The starting design is a 73-residue minibinder that lays two helices against the helicase ATP-binding domain of human ATP-dependent RNA helicase DDX19A.

Target sequence: MMLAEPPQNLIAQSQSGTGKTAAFVLAMLSRVEPSDRYPQCLCLSPTYELALQTGKVIEQMGKFYPELKLAYAVRGNKLERGQKISEQIVIGTPGTVLDWCSKLKFIDPKKIKVFVLDEADVMIATQGHQDQSIRIQRMLPRNCQMLLFSATFEDSVWKFAQKVVPDPNVI

Starting design: HLTPEEEAQLQALLALMRVVNAGVDARLAGASPRKKEYLRSILRGARDVLRENMRDTAVIREIIRRINELIRQ

A model of the two together, with the target as the first chain:
């Protein structure tokens, strides 16, 4: 079964777990060109700890391909002003990722091919994360694949998801 | 019998698996030898993650079977 071109966007109700994480990590890594040494995938997690957990899955899945690198856009990871990162995958929290794209310019958001927003219900419960996530999404190219996961879809979460993910497949 | 939560997890995983596998299959079919090597490498990694972290269920065995088919392309 062939995937459509352009890639399909997704809103999925899913509990947290390694299976969900493995699925969206495979989606990200499959679109990466590893010889291109710049960020091509962004993954947002609501907390530092969840970003590290997802990062471990990314590292495990890429372990047979040493040129594939992951950067963590989380508190305490200091880069020098004007530094461009060469890692193809970035995972982090909304505030730090937004700073890396907008203020610090470590990431060129127009080169991103896949954007994942994980734990959307937890994301909107944290003050500022909803606005930061939308601002990041607005910087991405129109052909970027958008994937959103949430355990619950109360009305506020659903409205947030619709702002982030245009024309989604919903599952 | 699975709990409602376990059933929901299973259905979400199957749906995600179908979307992801279709995308990887399309990329493998048209890929250069170098791109195929990369995609096979991430598929081997995905297989290890599933084997090491998930219960050995019929769903996980089917997912791994599909990954093995993609690796052999």
């Amino acid at each position: 079964m062939m995937l459509a071109e352009p890639p399909q966007n997704l809103i999925a109700q899913s509990q947290s777990g390694t299976g969900k994480t493995a699925a969206f990590v495979l989606a990200m890594l499959s679109r990466v060109e590893p010889s291109d040494r710049y960020p091509q995938c962004l993954c947002l997690s609501p907390t530092y700890e969840l970003a590290l957990q997802t990062g471990k899955v990314i590292e495990q899945m890429g372990k047979f391909y040493p040129e594939l690198k992951l950067a963590y856009a989380v508190r305490g990871n200091k880069l020098e002003r004007g530094q461009k990162i060469s890692e193809q995958i970035v995972i982090g929290t909304p505030g730090t990722v937004l700073d890396w794209c907008s203020k610090l310019k470590f990431i060129d958001p127009k080169k991103i091919k896949v954007f994942v927003l994980d734990e959307a219900d937890v994301m909107i419960a944290t003050q500022g994360h909803q606005d930061q996530s939308i601002r990041i999404q607005r910087m991405l190219p129109r052909n970027c694949q958008m994937l959103l996961f949430s355990a619950t879809f109360e009305d506020s979460v659903w409205k947030f998801a619709q702002k982030v993910v245009p024309d989604p497949n919903v599952i | 019998h699975l709990t409602p939560e376990e059933e929901a997890q299973l259905q979400a995983l199957l749906a995600l698996m179908r979307v992801v596998n279709a995308g990887v299959d399309a990329r493998l079919a048209g890929a250069s030898p170098r791109k195929k090597e990369y995609l096979r490498s991430i598929l081997r990694g995905a297989r290890d993650v599933l084997r090491e972290n998930m219960r050995d269920t019929a769903v996980i065995r089917e997912i791994i079977r599909r990954i093995n088919e993609l690796i052999r392309q």

On binder helix 1, Leu16, Val20 and Val24 cover target Ala23 and Leu26. Helix 2 sets Tyr38 among target Leu29, Val32, Pro34 and Tyr65, then runs past target Phe64 and Met61. Binder Arg34 and Asp48 form salt bridges with target Glu67 and Lys63, respectively. All structures and binding outcomes here are computed, and none is measured. Each variant modifies the working design, the best so far.

## Variant 1: Y38R+S41K

Binder Tyr38 hydrogen-bonds to the backbone of target Leu29, and Ser41 lies against target Phe64 and Tyr65. Y38R+S41K is expected to weaken the complex greatly. No reliable pose emerges, so the starting design stays. Two flexible, charged side chains on a largely nonpolar patch may be more than this initial interface can absorb.

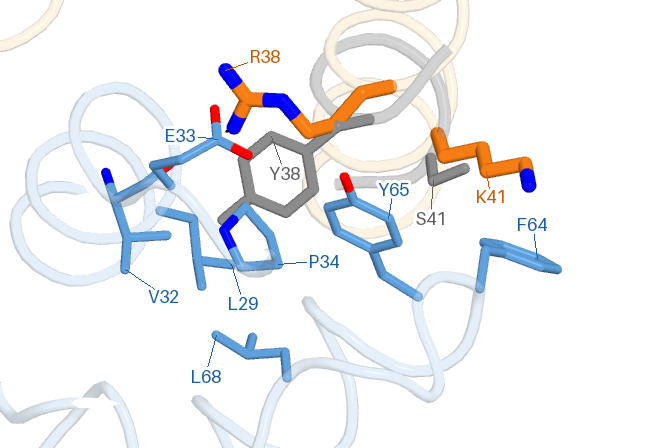
Y38R+S41K near target Leu29, Phe64 and Tyr65, with old side chains gray, new ones orange and target residues blue. These views use one predicted model apiece and draw its polar contacts as dashes; the text goes by what most predictions agree on, which may be fewer bonds.

## Variant 2: S41Y+I42L+V49L

Binder Ser41 touches target Phe64 and Tyr65, Ile42 meets target Leu29, and Val49 meets target Gln60 and Met61. If these changes are made, binding is likely to be poorer. The first two positions keep their partners, while Leu49 trades target Met61 for Thr18 and Val57. Binder Asn53 loses target Thr18, possibly through crowding. The variant is dropped.

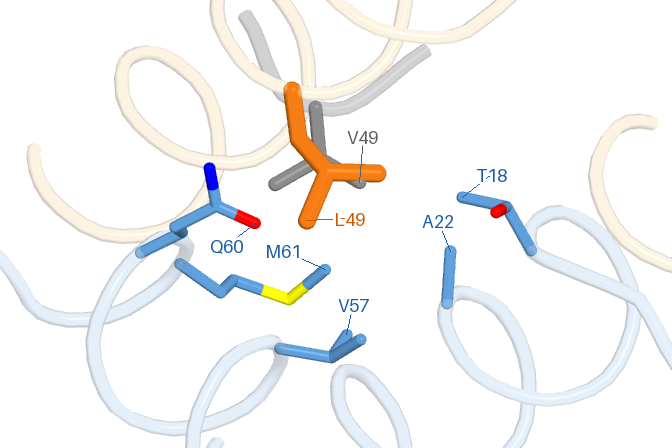
V49L beside target Thr18, Val57, Gln60 and Met61.

## Variant 3: A26R+K35E+A46L

Binder Ala26 has no steady partner, Lys35 bonds to the backbone of target Val32, and Ala46 touches target Met61. Against the working design, predicted binding is stronger, and all three changes are kept. Leu46 retains its partner, while Arg26 and Glu35 make no lasting contact. Binder Val19 gains target Leu26, and Arg27 bonds to the backbone of target Ser30. These gains may help, but no single change can be credited.

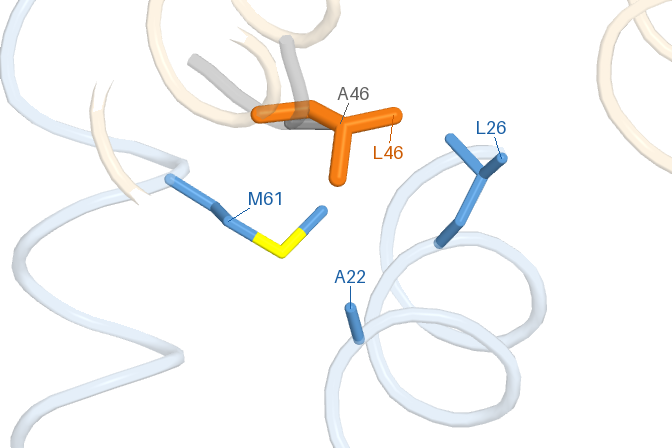
A46L beside target Ala22, Leu26 and Met61.

## Variant 4: G23N+L39N+G45M

Binder Leu39 rests on target Ser30, while Gly23 grazes target Leu3 and Gly45 grazes target Gln60, Met61 and Phe64. Under this variant, interaction is predicted to be strongly disfavoured. The binder cannot be placed with confidence, and the changes are discarded. Enlarging two glycines near the target may prevent a close approach.

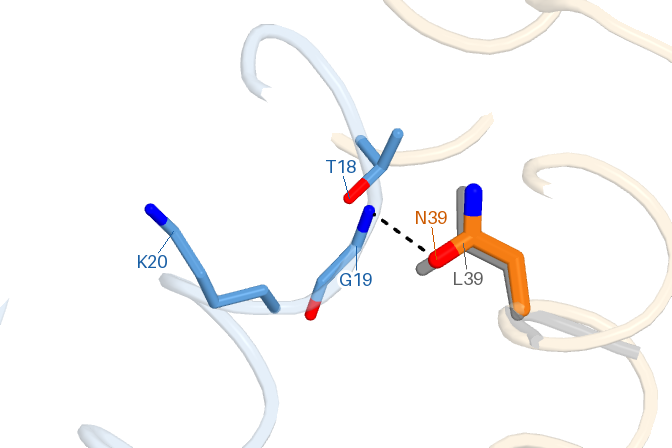
L39N near target Thr18, Gly19 and Lys20, with the old binder overlaid on the new pose.

## Variant 5: L16T+I42Y+L46F

Binder Leu16 covers target Ala22 and Ala23. Ile42 touches target Leu29 and shares target Met61 with binder Leu46. The changes are expected to weaken the complex sharply and are not kept. The pose is uncertain, but threonine may offer too little nonpolar surface, and two aromatic rings may crowd helix 2.

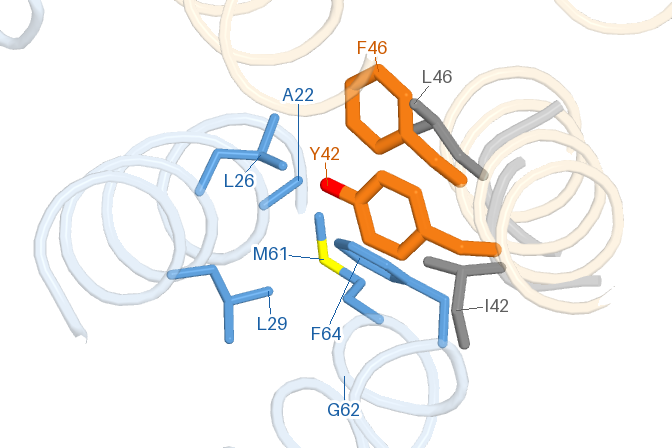
I42Y+L46F near target Leu26, Leu29 and Met61, with the old binder overlaid on the new pose.

## Variant 6: R34Y+V49T+N53H

Binder Arg34 hydrogen-bonds to target Ser35, Val49 meets target Gln60 and Met61, and Asn53 touches target Thr18. With these changes, binding is likely to be far poorer, so they are dropped. No dependable pose explains the loss, although disturbing both ends of the helix 2 contact surface is a plausible cause.

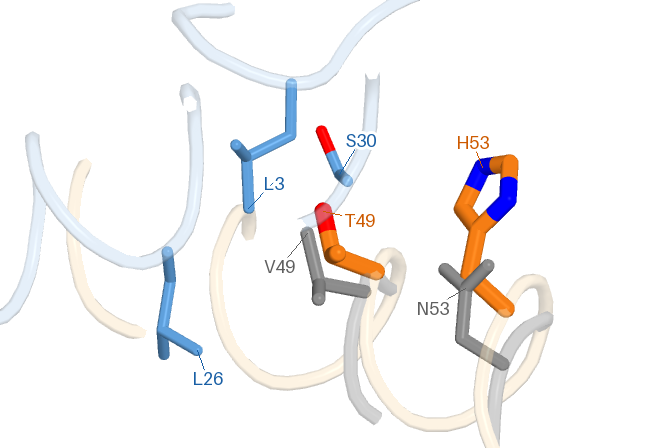
V49T+N53H near target Leu3, Leu26 and Ser30, with the old binder overlaid on the new pose.

## Variant 7: V24I+Y38W+D48Y

Binder Val24 touches target Leu26, Tyr38 sits against target Leu29, Pro34 and Tyr65, and Asp48 pairs with target Lys63. Relative to the working design, modelled binding is weaker, and the variant is set aside. Ile24 adds target Leu3, and Trp38 adds target Val32 and Leu68. Tyr48 also packs more widely but loses the salt bridge, which may outweigh the added contact.

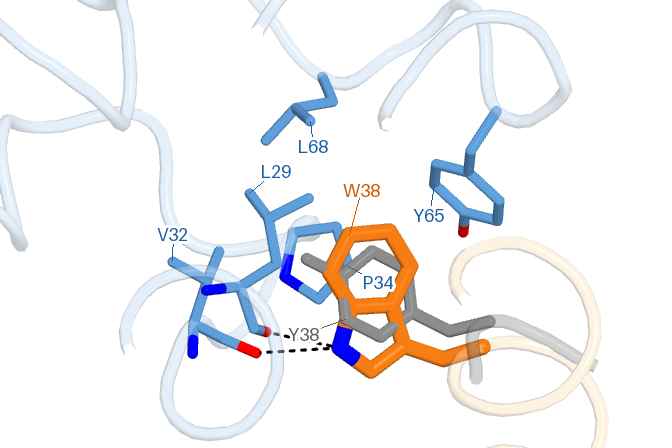
Y38W among target Leu29, Val32, Pro34, Tyr65 and Leu68.

## Variant 8: L16Y+R27D+Y38I

Binder Leu16 covers target Ala22 and Ala23, Arg27 bonds to target Glu5 and Ser30, and Tyr38 bonds to the backbone of target Leu29. Interaction is predicted to be heavily disfavoured, and the variant is rejected. No trustworthy pose remains, perhaps because packing and polar contacts on both helices are disturbed together.

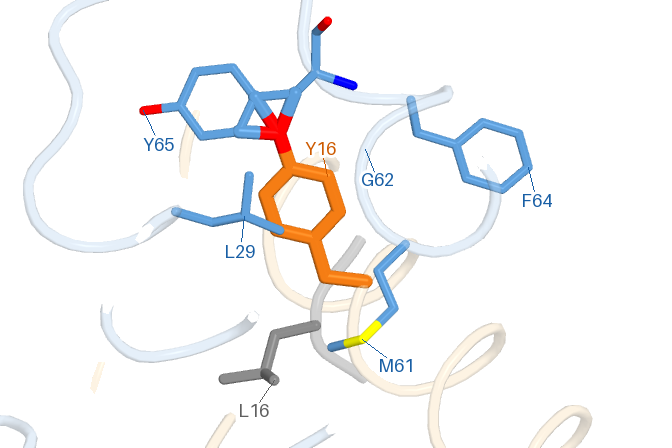
L16Y near target Met61, Phe64 and Tyr65, with the old binder overlaid on the new pose.

## Variant 9: Q9E+M17F+L46A

Binder Gln9 and Met17 have no steady partners, and Leu46 touches target Met61. Q9E+M17F+L46A is expected to strengthen the complex greatly and is carried forward. The pose shifts: Glu9 meets target Gln15, Phe17 covers target Ala22 and Ala23, and the restored Ala46 keeps target Met61. Binder Leu13 gains target Gly19, and Leu16 gains target Phe149 and Ile171. Small alanines leave room for a ring, and helix 1 probably seats better, though the three contributions cannot be separated.

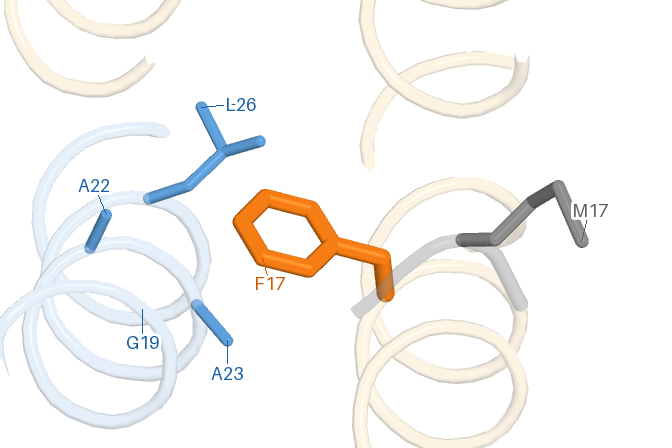
M17F near target Gly19, Ala22, Ala23 and Leu26, with the old binder overlaid on the new pose.

## Variant 10: G23L+R27E

Binder Gly23 makes no steady contact, and Arg27 bonds to the backbone of target Ser30. If both are changed, binding is likely to be much poorer. Leu23 reaches target Leu3, Leu26 and Ser30, while Glu27 finds no partner. The pose shifts, and helix 1 loses the contacts of Glu9 with target Gln15 and Leu16 with target Phe149. Added bulk may displace the helix, and neither change is kept.

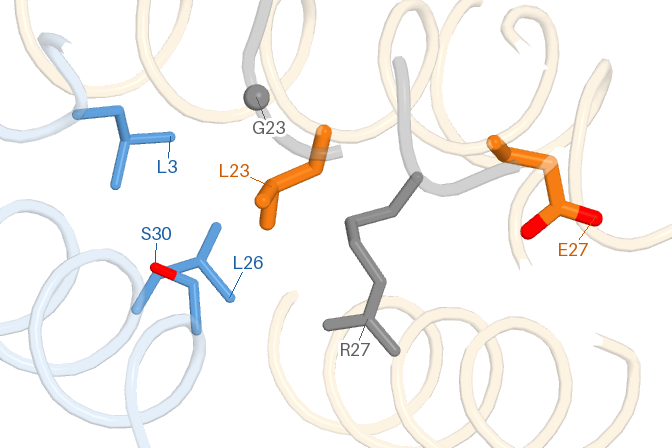
G23L+R27E near target Leu3, Leu26 and Ser30, with the old binder overlaid on the new pose.

## Variant 11: E9R+I42P+V49E

Binder Glu9 touches target Gln15, Ile42 spans target Leu26, Leu29 and Ser30, and Val49 meets target Gln60 and Met61. Against the working design, computed binding is far weaker, so the variant is dropped. Arg9 has no steady partner, Pro42 trades target Ser30 for Tyr65, and Glu49 lies on target Val57 and Met61. A charge against these nonpolar residues may be costly, as may the rearranged helix 1 contacts.

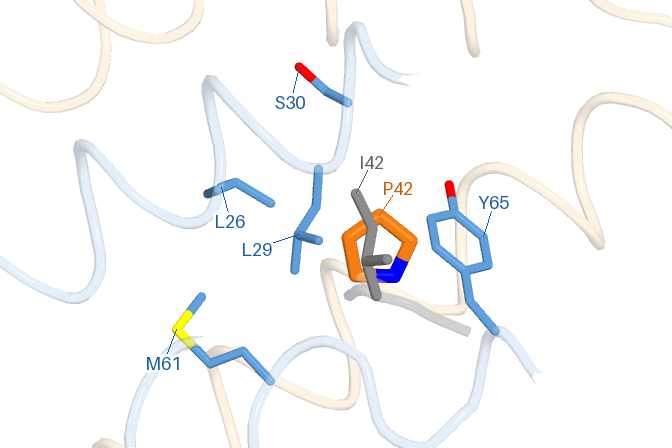
I42P beside target Leu26, Leu29, Ser30 and Tyr65.

## Variant 12: Y38R+S41K

Binder Tyr38 again sits among target Leu29, Val32, Pro34 and Tyr65, with Ser41 on target Phe64 and Tyr65. Here interaction is predicted to be essentially unaffected, and the working design stays. Arg38 loses target Leu29 and Val32 but forms a salt bridge with target Glu33, while Lys41 keeps the serine's partners. The contrast with variant 1 suggests that a better-seated helix 1 makes this pair tolerable.

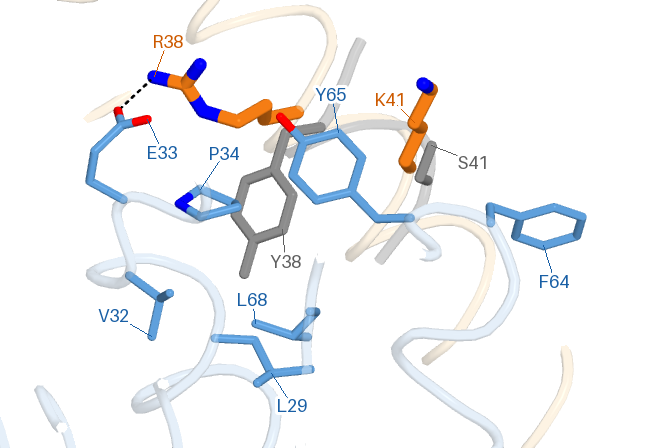
Y38R+S41K near target Glu33, Pro34, Phe64 and Tyr65.

## Variant 13: G23L+E35K

Binder Gly23 lacks a steady partner, and Glu35 lies near the like charge of target Glu33. G23L+E35K is expected to weaken the complex severely and is discarded. Lys35 bonds to the backbone of target Ser30 and Val32, and Leu23 meets target Leu3 and Leu26. The pose shifts with the same helix 1 losses as in variant 10, implicating the shared G23L.

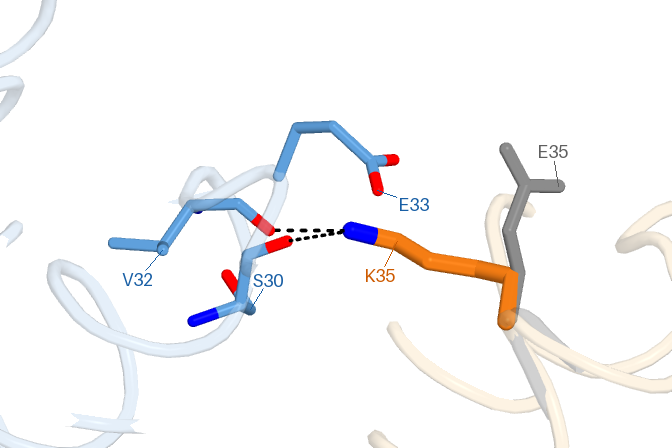
E35K beside target Ser30, Val32 and Glu33.

## Variant 14: E9L+N53L

Binder Glu9 and Asn53 touch target Gln15 and Thr18, respectively. If both become leucine, binding is likely to be far poorer, so neither change is retained. Leu53 keeps its partner and adds a backbone hydrogen bond, but Leu9 makes no lasting contact. Binder Phe17 also leaves target Ala22 and Ala23, suggesting a less favourable seat for helix 1.

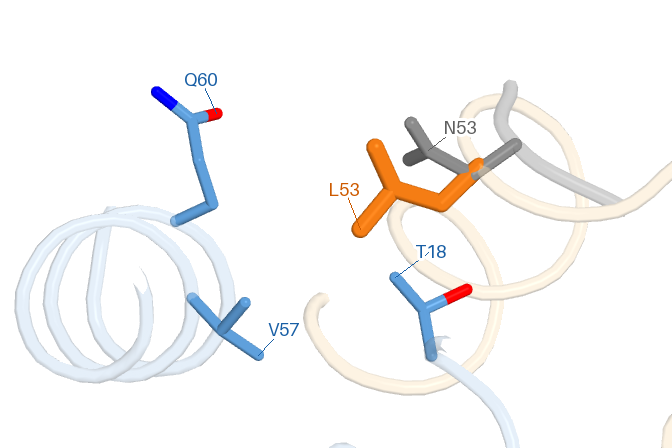
N53L beside target Thr18, Val57 and Gln60.

## Variant 15: Y38R+D48E

Binder Tyr38 bonds to the backbone of target Leu29, and Asp48 pairs with target Lys63. Compared with the working design, predicted binding is much weaker, and the variant is dropped. Arg38 pairs with target Glu33 and Glu48 preserves its salt bridge, so local contacts explain little. The cost may lie farther away, where binder Glu9 loses target Gln15 and Phe17 loses target Ala22.

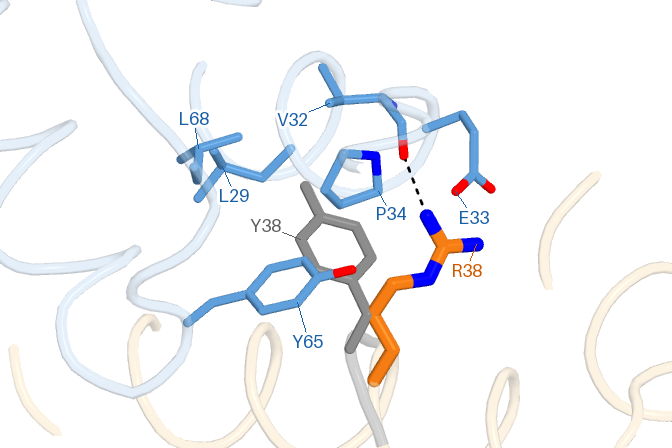
Y38R beside target Val32, Glu33, Pro34 and Tyr65.

## Variant 16: R27L+I42P+V49F

Binder Arg27 bonds to target Ser30, Ile42 spans target Leu26, Leu29 and Ser30, and Val49 touches target Gln60 and Met61. Under this variant, modelled interaction is about the same, and the working design stays. Leu27 meets target Met2 and Ser30, Pro42 meets target Leu29 and Tyr65, and Phe49 adds target Thr18, Ala22 and Val57. The ring's wider reach may offset the strain proline usually puts on a helix.

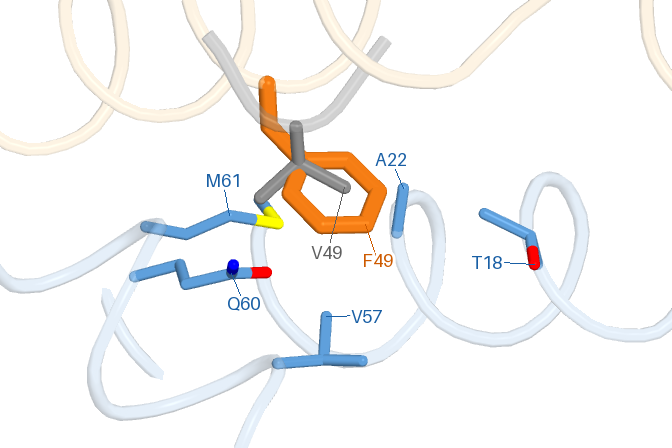
V49F among target Thr18, Ala22, Val57, Gln60 and Met61.

## Variant 17: E9H+L13N+Y38M

Binder Glu9 touches target Gln15, Leu13 covers target Gly19, and Tyr38 bonds to the backbone of target Leu29. The changes are expected to weaken the complex greatly and are rejected. His9 keeps its partner, but Asn13 only grazes the target, and Met38 retains just target Pro34 and Tyr65. Binder Phe17 also loses both target alanines, so reduced packing on both helices is a likely cause.

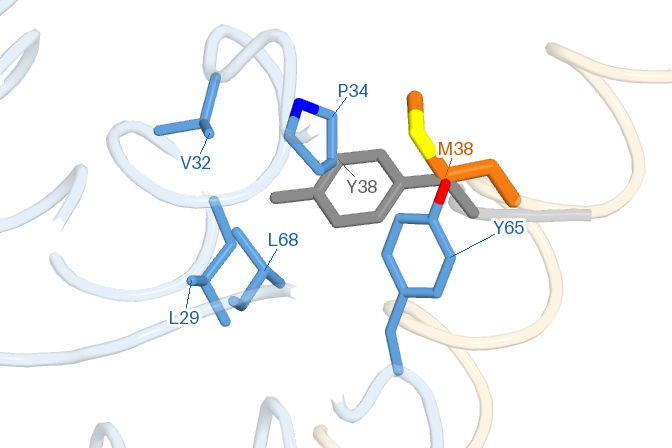
Y38M near target Leu29, Val32, Pro34 and Tyr65.

## Variant 18: R27E+E35K

Binder Arg27 bonds to the backbone of target Ser30, and Glu35 sits near target Glu33. If both charges are reversed, binding is likely to be slightly better, and the pair is kept. Glu27 forms a salt bridge with target Arg31, while the restored Lys35 bonds to the backbone of target Val32. Better charge matching probably explains the small gain, and the result further implicates G23L in variants 10 and 13.

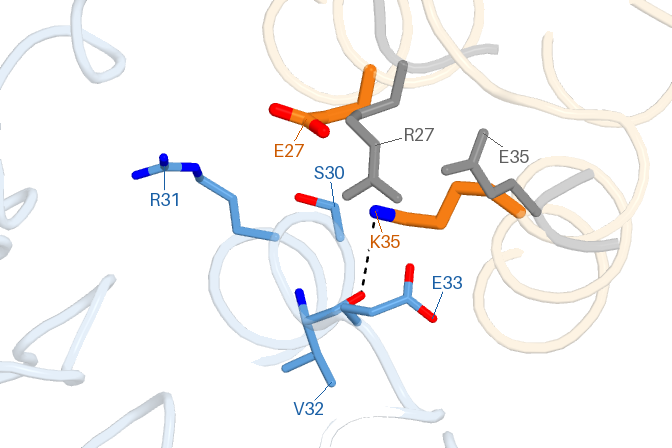
R27E+E35K beside target Ser30, Arg31, Val32 and Glu33.

## The final design and the target's preferences

The best design overall carries Q9E+M17F+A26R+R27E. It has a confidently modelled interface and is predicted to bind far better than the start.

Final design: HLTPEEEAELQALLALFRVVNAGVDRELAGASPRKKEYLRSILRGARDVLRENMRDTAVIREIIRRINELIRQ

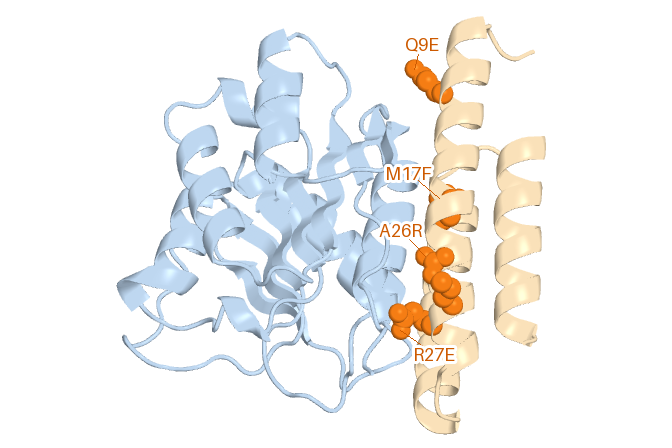
The whole final complex, with the target pale blue, the binder pale orange and side chains that differ from the start as orange spheres.

The predictions favour two closely seated helices. On helix 1, this means nonpolar side chains: Leu13 on target Gly19, Leu16 reaching target Phe149 and Ile171, aromatic Phe17 over target Ala22 and Ala23, and Val20 and Val24 on target Leu26. Binder Glu9 extends this face to target Gln15. On helix 2, they favour Tyr38 for both packing and a hydrogen bond to the backbone of target Leu29, with nonpolar residues at binder positions 42, 46 and 49 along target Leu26, Leu29 and Met61. At the edges, binder Glu27, Arg34 and Asp48 complement target Arg31, Glu67 and Lys63, and binder Lys35 avoids a like charge beside target Glu33.

The clearest thing to avoid is bulk at binder Gly23. Variants with polar replacements at binder positions 13, 16, 39 or 49 also fare poorly in the predictions, although each carries other changes. Added local contact is not enough to improve predicted binding when it comes with a lost salt bridge or a less well seated helix 1.